A minibinder for a bacterial GNAT family acetyltransferase

The surface that the binder covers on this bacterial GNAT family acetyltransferase is made mostly of helices and loops. Leucines, an isoleucine and a valine give the helices an oily face, while the loops offer aspartates, a tyrosine and exposed backbone.

Target sequence: MATRIALSNDQTIVIGVLTLAFSTDPMARWSFSDPARYLETFPSLARAFGGGAFENGTAYITDGYTGAALWLPPGVSSDEESLKEIFENATSDDIKEDMQVIFEQMEKFHPTQPHWYLPMIGVDPVCQGSGIGSALMTEALKVVDRDGIMAYLESSNPKNVPLYQRYGFEVIAEIQSGSSPILRPMLRKAR

Starting binder, with three helices: RDDDDDDDDDLEDFSREADRIIRRLREGRFENPDEKWAYLIEQLAAIRNKSHRKIFLEKLAAL

Modelled complex:
Amino acid sequence: MATRIALSNDQTIVIGVLTLAFSTDPMARWSFSDPARYLETFPSLARAFGGGAFENGTAYITDGYTGAALWLPPGVSSDEESLKEIFENATSDDIKEDMQVIFEQMEKFHPTQPHWYLPMIGVDPVCQGSGIGSALMTEALKVVDRDGIMAYLESSNPKNVPLYQRYGFEVIAEIQSGSSPILRPMLRKAR
Amino acid sequence: RDDDDDDDDDLEDFSREADRIIRRLREGRFENPDEKWAYLIEQLAAIRNKSHRKIFLEKLAAL
Repeated sequence: MATRIALSNDQTIVIGVLTLAFSTDPMARWSFSDPARYLETFPSLARAFGGGAFENGTAYITDGYTGAALWLPPGVSSDEESLKEIFENATSDDIKEDMQVIFEQMEKFHPTQPHWYLPMIGVDPVCQGSGIGSALMTEALKVVDRDGIMAYLESSNPKNVPLYQRYGFEVIAEIQSGSSPILRPMLRKAR
Repeated sequence: RDDDDDDDDDLEDFSREADRIIRRLREGRFENPDEKWAYLIEQLAAIRNKSHRKIFLEKLAAL
């Protein structure tokens, strides 16, 4: 399965692939219990989290539109103000305090040293187990390792932790509040 | 086989089908959120044609 850098005119399709992929994600399901709200919100959420990948040439897509990843190089961060506004507007009142705690914990564990950040990686649920996630990780990590800089992500789906561990990420914390699933910050040492 | 007139008609037919699927997700009645999620995942799993996938994914991103 060929993996390529997604260009600016690929943004819509990449966001669509991620919308499909995160439809089975526990954190997404908890944040947006109604699928209609999820569909209306997730594209802007994905752009706020990882849209900087398109501008920096660090977004990836696989042939057949079966997987995508958004990577942020050192010095590029998510649009955190937009993220907070999106979640405030789109989530039910009963989880808003827990969401705020989760954001505060994410900020606490996010590295302050130069690092690559993977805010989003997703594979079409019907194509899981076919090596697409590995292909996306392999291609991006060539660039990360050429730079000799550490990498960071937060895993929202426990099924993906073994994949990240195979690529050298280690869990450094668990973030949880109220009824939320566990979010797992993971760090990969520079190579 | 490359693009031809049959492919264009097929894409327009699918585009209308995609709109109906999305409309049902947004406006349709489901007994509970899990049934609605299952419907979404089942429809996406059924779309294996590369051009159809592209159309559907673009519509999802535009919501």

At the start, the binder's first helix meets target L39 and E40, its second runs from target P35 to L20, and its third lies along target T12 to L20 and reaches Y65 and D124. All structures and binding effects here are computed predictions, not experimental measurements. Swaps are made in the binder, and each design is built on and compared with the current lead, initially the starting binder.

1. R26H+L40M changes an arginine that forms a salt bridge with target E40 and a leucine that grazes target S23 and L39. The pair is predicted to be neutral and is not kept. Histidine hydrogen-bonds to E40 and methionine settles against S23 and L39, so closer packing may offset the lost charge pair.

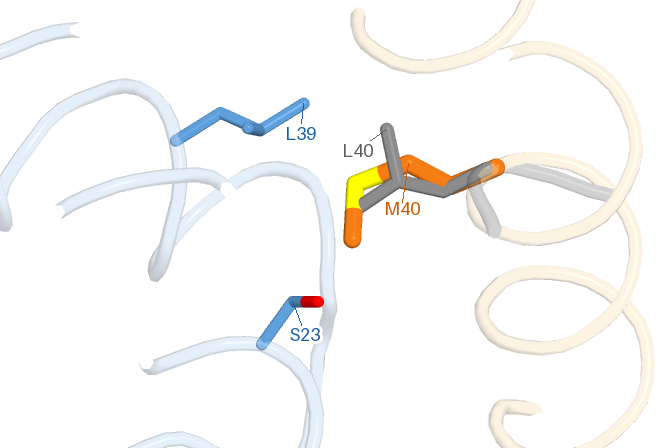
L40M beside target S23 and L39, with the old side chain gray, the new one orange and target residues blue. Each close-up shows one of several predicted models, with close polar atoms joined by dashes; the description keeps to bonds found in a majority of the models.

2. W37F+K50A+R53S alters a tryptophan set among target S23, R29, P35 and Y38, a lysine resting on target Y65, and an arginine bonded to target D124 and the Y65 backbone. The design comes out behind in the prediction and is dropped. It cannot be placed reliably on the target. Lost hydrogen bonds, including the tryptophan's to the target S33 backbone, are a plausible cause, but no one swap can be blamed.

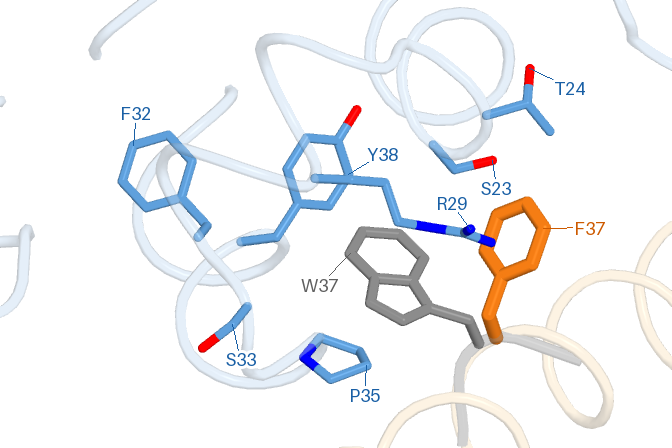
W37F laid onto the earlier pose, among target S23, R29, P35 and Y38.

3. K50R replaces the lysine lying against target Y65. The swap is predicted to be harmless, and the current lead stands. Arginine trades that contact for a salt bridge with target D63, apparently an even exchange.

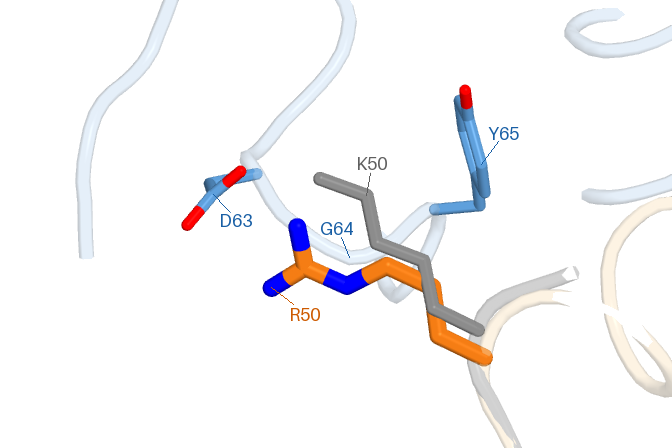
K50R with target D63, G64 and Y65.

4. P33D+K36T changes a proline that skims target S33 and P35, and a lysine that pairs with target D34 and touches P35. The design comes out far ahead in the prediction and becomes the current lead. Both new residues rest on P35, and binder I41 gains contact with target P125. The charges do not explain the result, since a salt bridge is lost and the new aspartate sits near the like-charged D34. A better seating of the second helix may outweigh that cost.

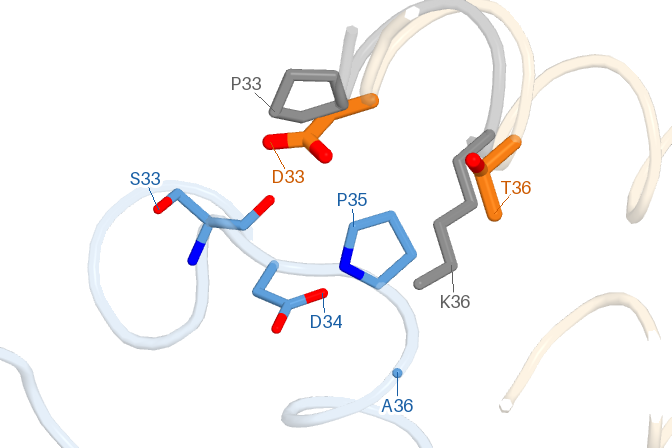
P33D+K36T with target S33, D34, P35 and A36.

5. A45V+A61M enlarges two alanines, the first just reaching target V126 and the second lying against target T12 and I15. Together they are predicted to weaken binding greatly, and neither is kept. Valine meets V126 and methionine extends to target G16 and P43, but binder R53 loses its hydrogen bonds to the target backbone at G64 and Y65. The added bulk may lever the third helix out of place.

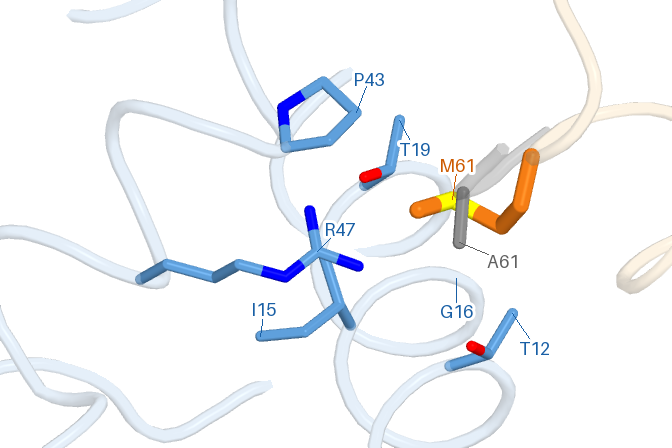
A61M among target T12, I15, G16 and P43.

6. L60N replaces a leucine in only glancing contact with target G16, L20, L39 and P43. The swap is predicted to be severely deleterious and is discarded. No dependable pose emerges. Leucine probably shields this oily patch or supports the binder's own core, and a polar amide would suit neither role.

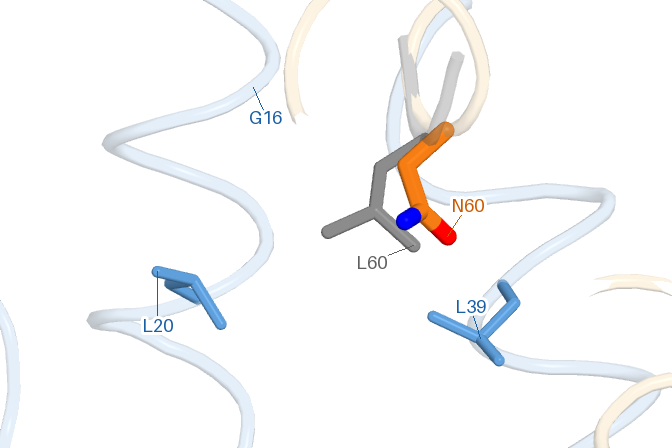
L60N near target G16, L20 and L39.

7. A61G removes the methyl group that rests on target T12 and I15. It is predicted to strengthen binding and joins the current lead. Glycine only brushes the surface, and contacts from binder L57 to target G16 and from binder E58 to target T12 lapse. The contacts give no clear reason for the gain, though room for a side chain may be scarce here.

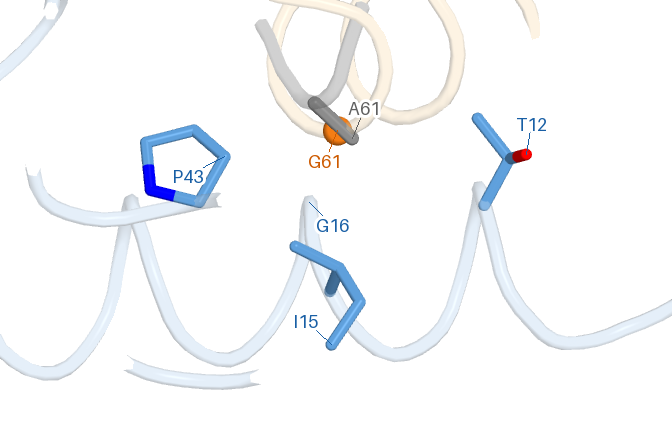
A61G with target T12, I15, G16 and P43.

8. W37Y+L40H+K54N changes the tryptophan among target S23, R29, P35 and Y38, a leucine now against target L20, and a lysine across target I13 and Y65. The design falls far behind in the prediction and is set aside. Asparagine retains the lysine's partners, but tyrosine keeps only R29 and P35, and histidine finds no lasting contact. Poorer nonpolar packing along the second helix is the likely cost.

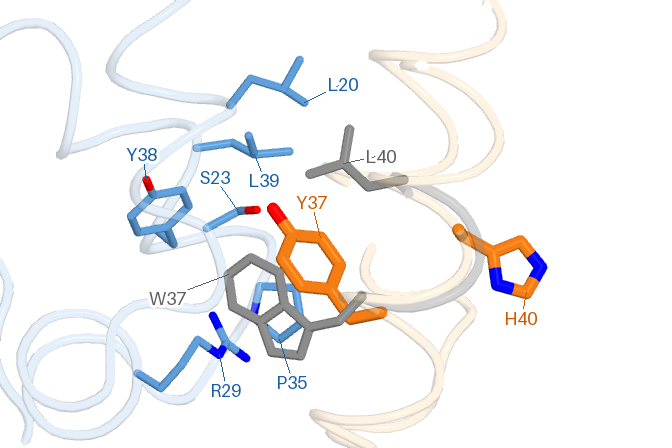
W37Y+L40H with target L20, S23, R29, P35 and Y38.

9. L44I+R53L alters a leucine on target L20 and the arginine that bonds to target D124 and the backbone of G64 and Y65. The pair is predicted to be very harmful, so the current lead stays. The binder's placement becomes uncertain. Leucine can make none of the arginine's polar bonds, a likely cause, although the differently branched isoleucine may contribute.

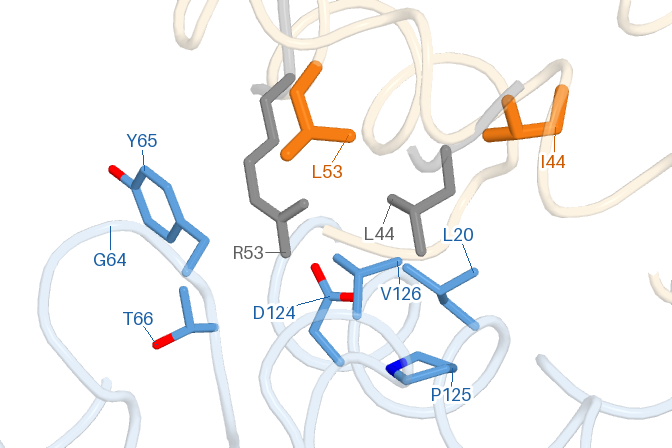
L44I+R53L laid onto the earlier pose, near target L20, G64, Y65 and D124.

10. R53D+L60F reverses the charge of that same arginine and enlarges the leucine that grazes target L20 and L39. Binding is predicted to weaken sharply, and both swaps are dropped. The binder adopts a different pose, in which neither new residue holds a steady contact. Repulsion between the new aspartate and target D124 may disfavor the old pose, as may crowding by phenylalanine.

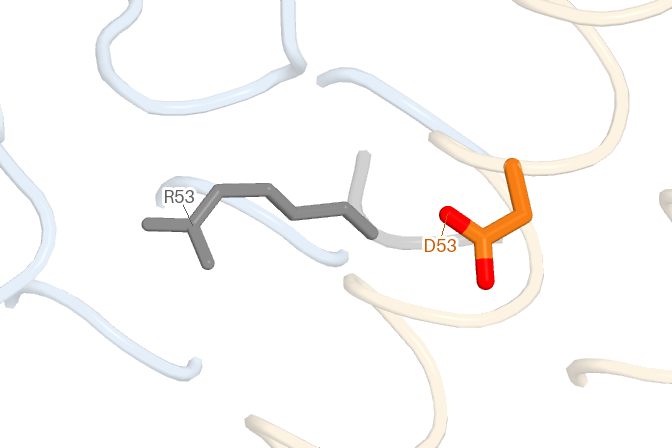
R53D with the old binder laid onto the new pose, and no target residue close enough to draw.

11. L40D+I41V changes neighbors that lean on target L20 and P125, respectively. This design comes out behind in the prediction and is not kept. Valine reaches target L20 and S23, but aspartate has no stable partner, and binder D33 and T36 leave target P35. A charge is probably costly beside this nonpolar surface.

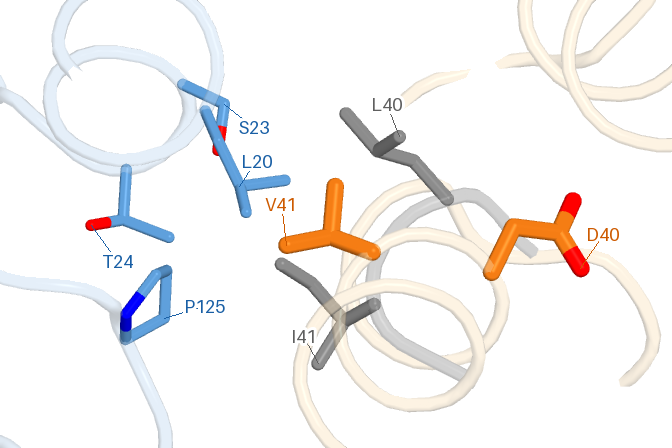
L40D+I41V with target L20, S23, T24 and P125.

12. W37Y+A45M+G61P replaces the tryptophan by target P35 and Y38, the alanine near target V126 and the glycine skimming target T12 and I15. The combination is predicted to be strongly deleterious and is discarded. Methionine and proline add packing, but tyrosine misses Y38 and binder R53 loses its hydrogen bond to target G64. Crowding may be at work, as in design 5, and proline may also distort the helix.

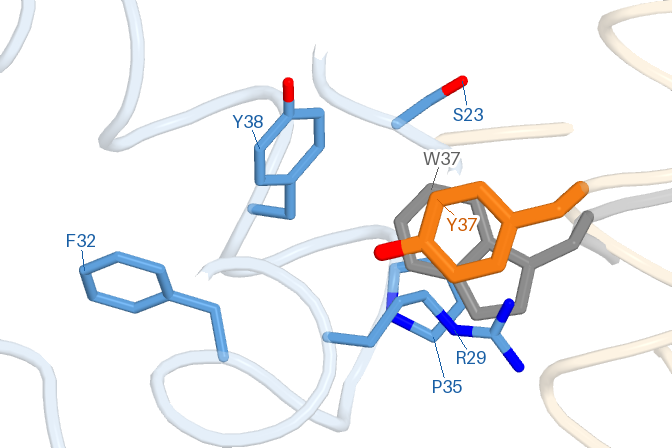
W37Y among target S23, R29, P35 and Y38.

13. R26L replaces an arginine that now makes only slight contact with target A36, L39 and E40. The swap is predicted to be beneficial and enters the current lead. Leucine fits against all three. With the original salt bridge to E40 already absent, it probably adds nonpolar contact at little cost.

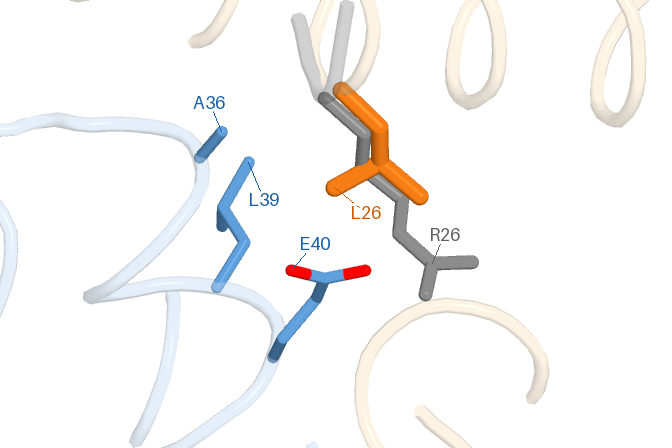
R26L with target A36, L39 and E40.

14. L40F+I41L+L57F changes a leucine on target L20, an isoleucine on target P125 and a leucine on target I13, V17 and L20. The design comes out ahead in the prediction and takes over as the current lead. Binder F40 spans target L20, S23 and L39, L41 meets target T24, and F57 adds target G16 and Y65 to the old contacts. The rings seem to cover the oily face more fully, though the three swaps cannot be judged separately.

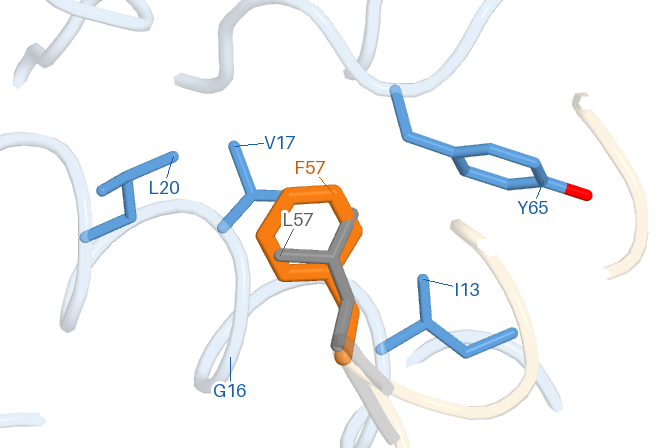
L57F among target I13, G16, V17, L20 and Y65.

15. A62V enlarges an alanine that just reaches target T12. The predicted effect is neutral, and alanine stays. Valine makes fuller contact with T12, probably too near the rim of the interface to matter.

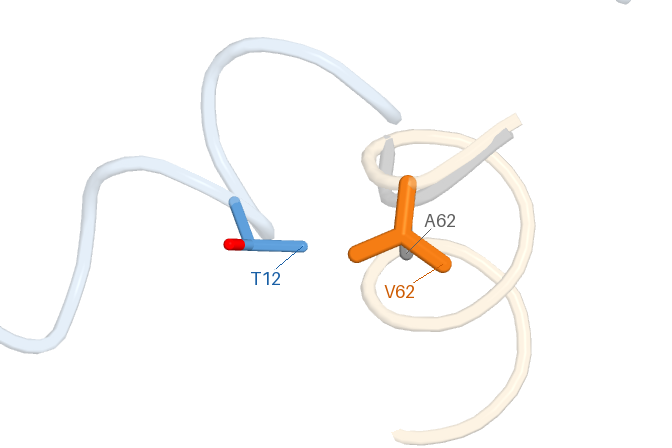
A62V beside target T12.

16. D33L+E58S removes two acidic side chains, one against target D34 and P35, the other against target I13. The pair is predicted to be harmful and is not kept. Leucine adds contact with target S33, whose backbone also regains a hydrogen bond from binder W37, while serine scarcely reaches I13. That lost packing, or less stable binder helices, may outweigh the gains.

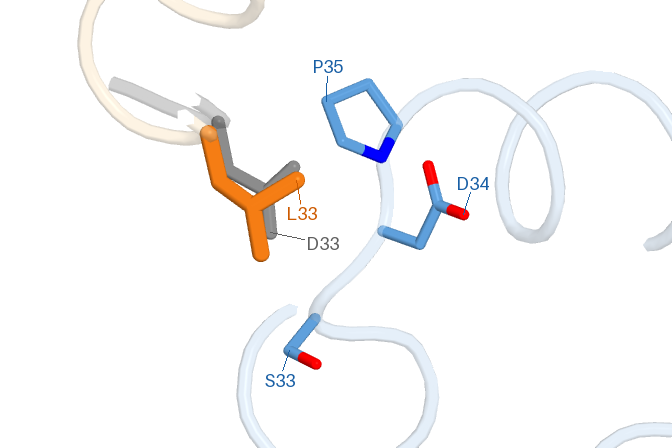
D33L with target S33, D34 and P35.

The best design overall is design 14, which carries P33D+K36T+A61G+R26L+L40F+I41L+L57F. It comes out far ahead of the starting binder in the prediction, and its interface is modelled with confidence.

Final sequence: RDDDDDDDDDLEDFSREADRIIRRLLEGRFENDDETWAYFLEQLAAIRNKSHRKIFFEKLGAL

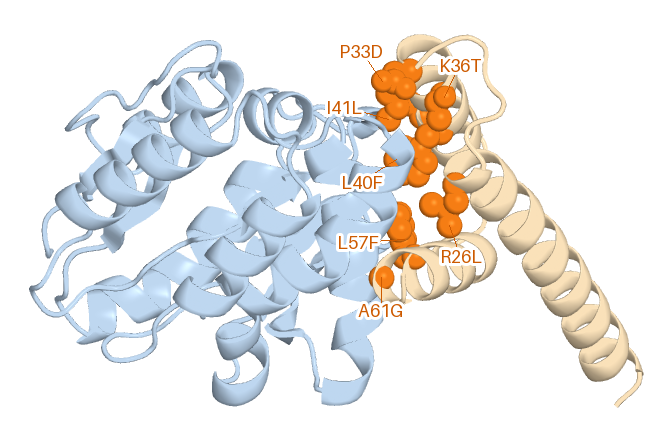
The whole final complex, with the target pale blue, the binder pale orange and side chains that differ from the start as orange spheres.

For this target, the predictions favor broad nonpolar cover of target I13, V17, L20 and L39. The binder supplies it with leucines at 25, 26, 44 and 63 and phenylalanines at 40 and 57, the rings tested only together with leucine at 41. Two apparent anchors flank this patch, and every design that alters either is predicted to bind less well: binder W37, a large ring among target S23, R29, P35 and Y38, and binder R53, a positive hydrogen-bond donor to target D124 and the G64 and Y65 backbone.

The predictions also favor the binder pair D33 and T36 against target P35, and glycine at 61, whose backbone hydrogen-bonds to target R47 in the final model. Binder position 50 accepts lysine or arginine, and 62 alanine or valine. They disfavor asparagine in place of binder L60 and, on the evidence of combined swaps only, histidine or aspartate at 40 and added bulk at 45 and 61.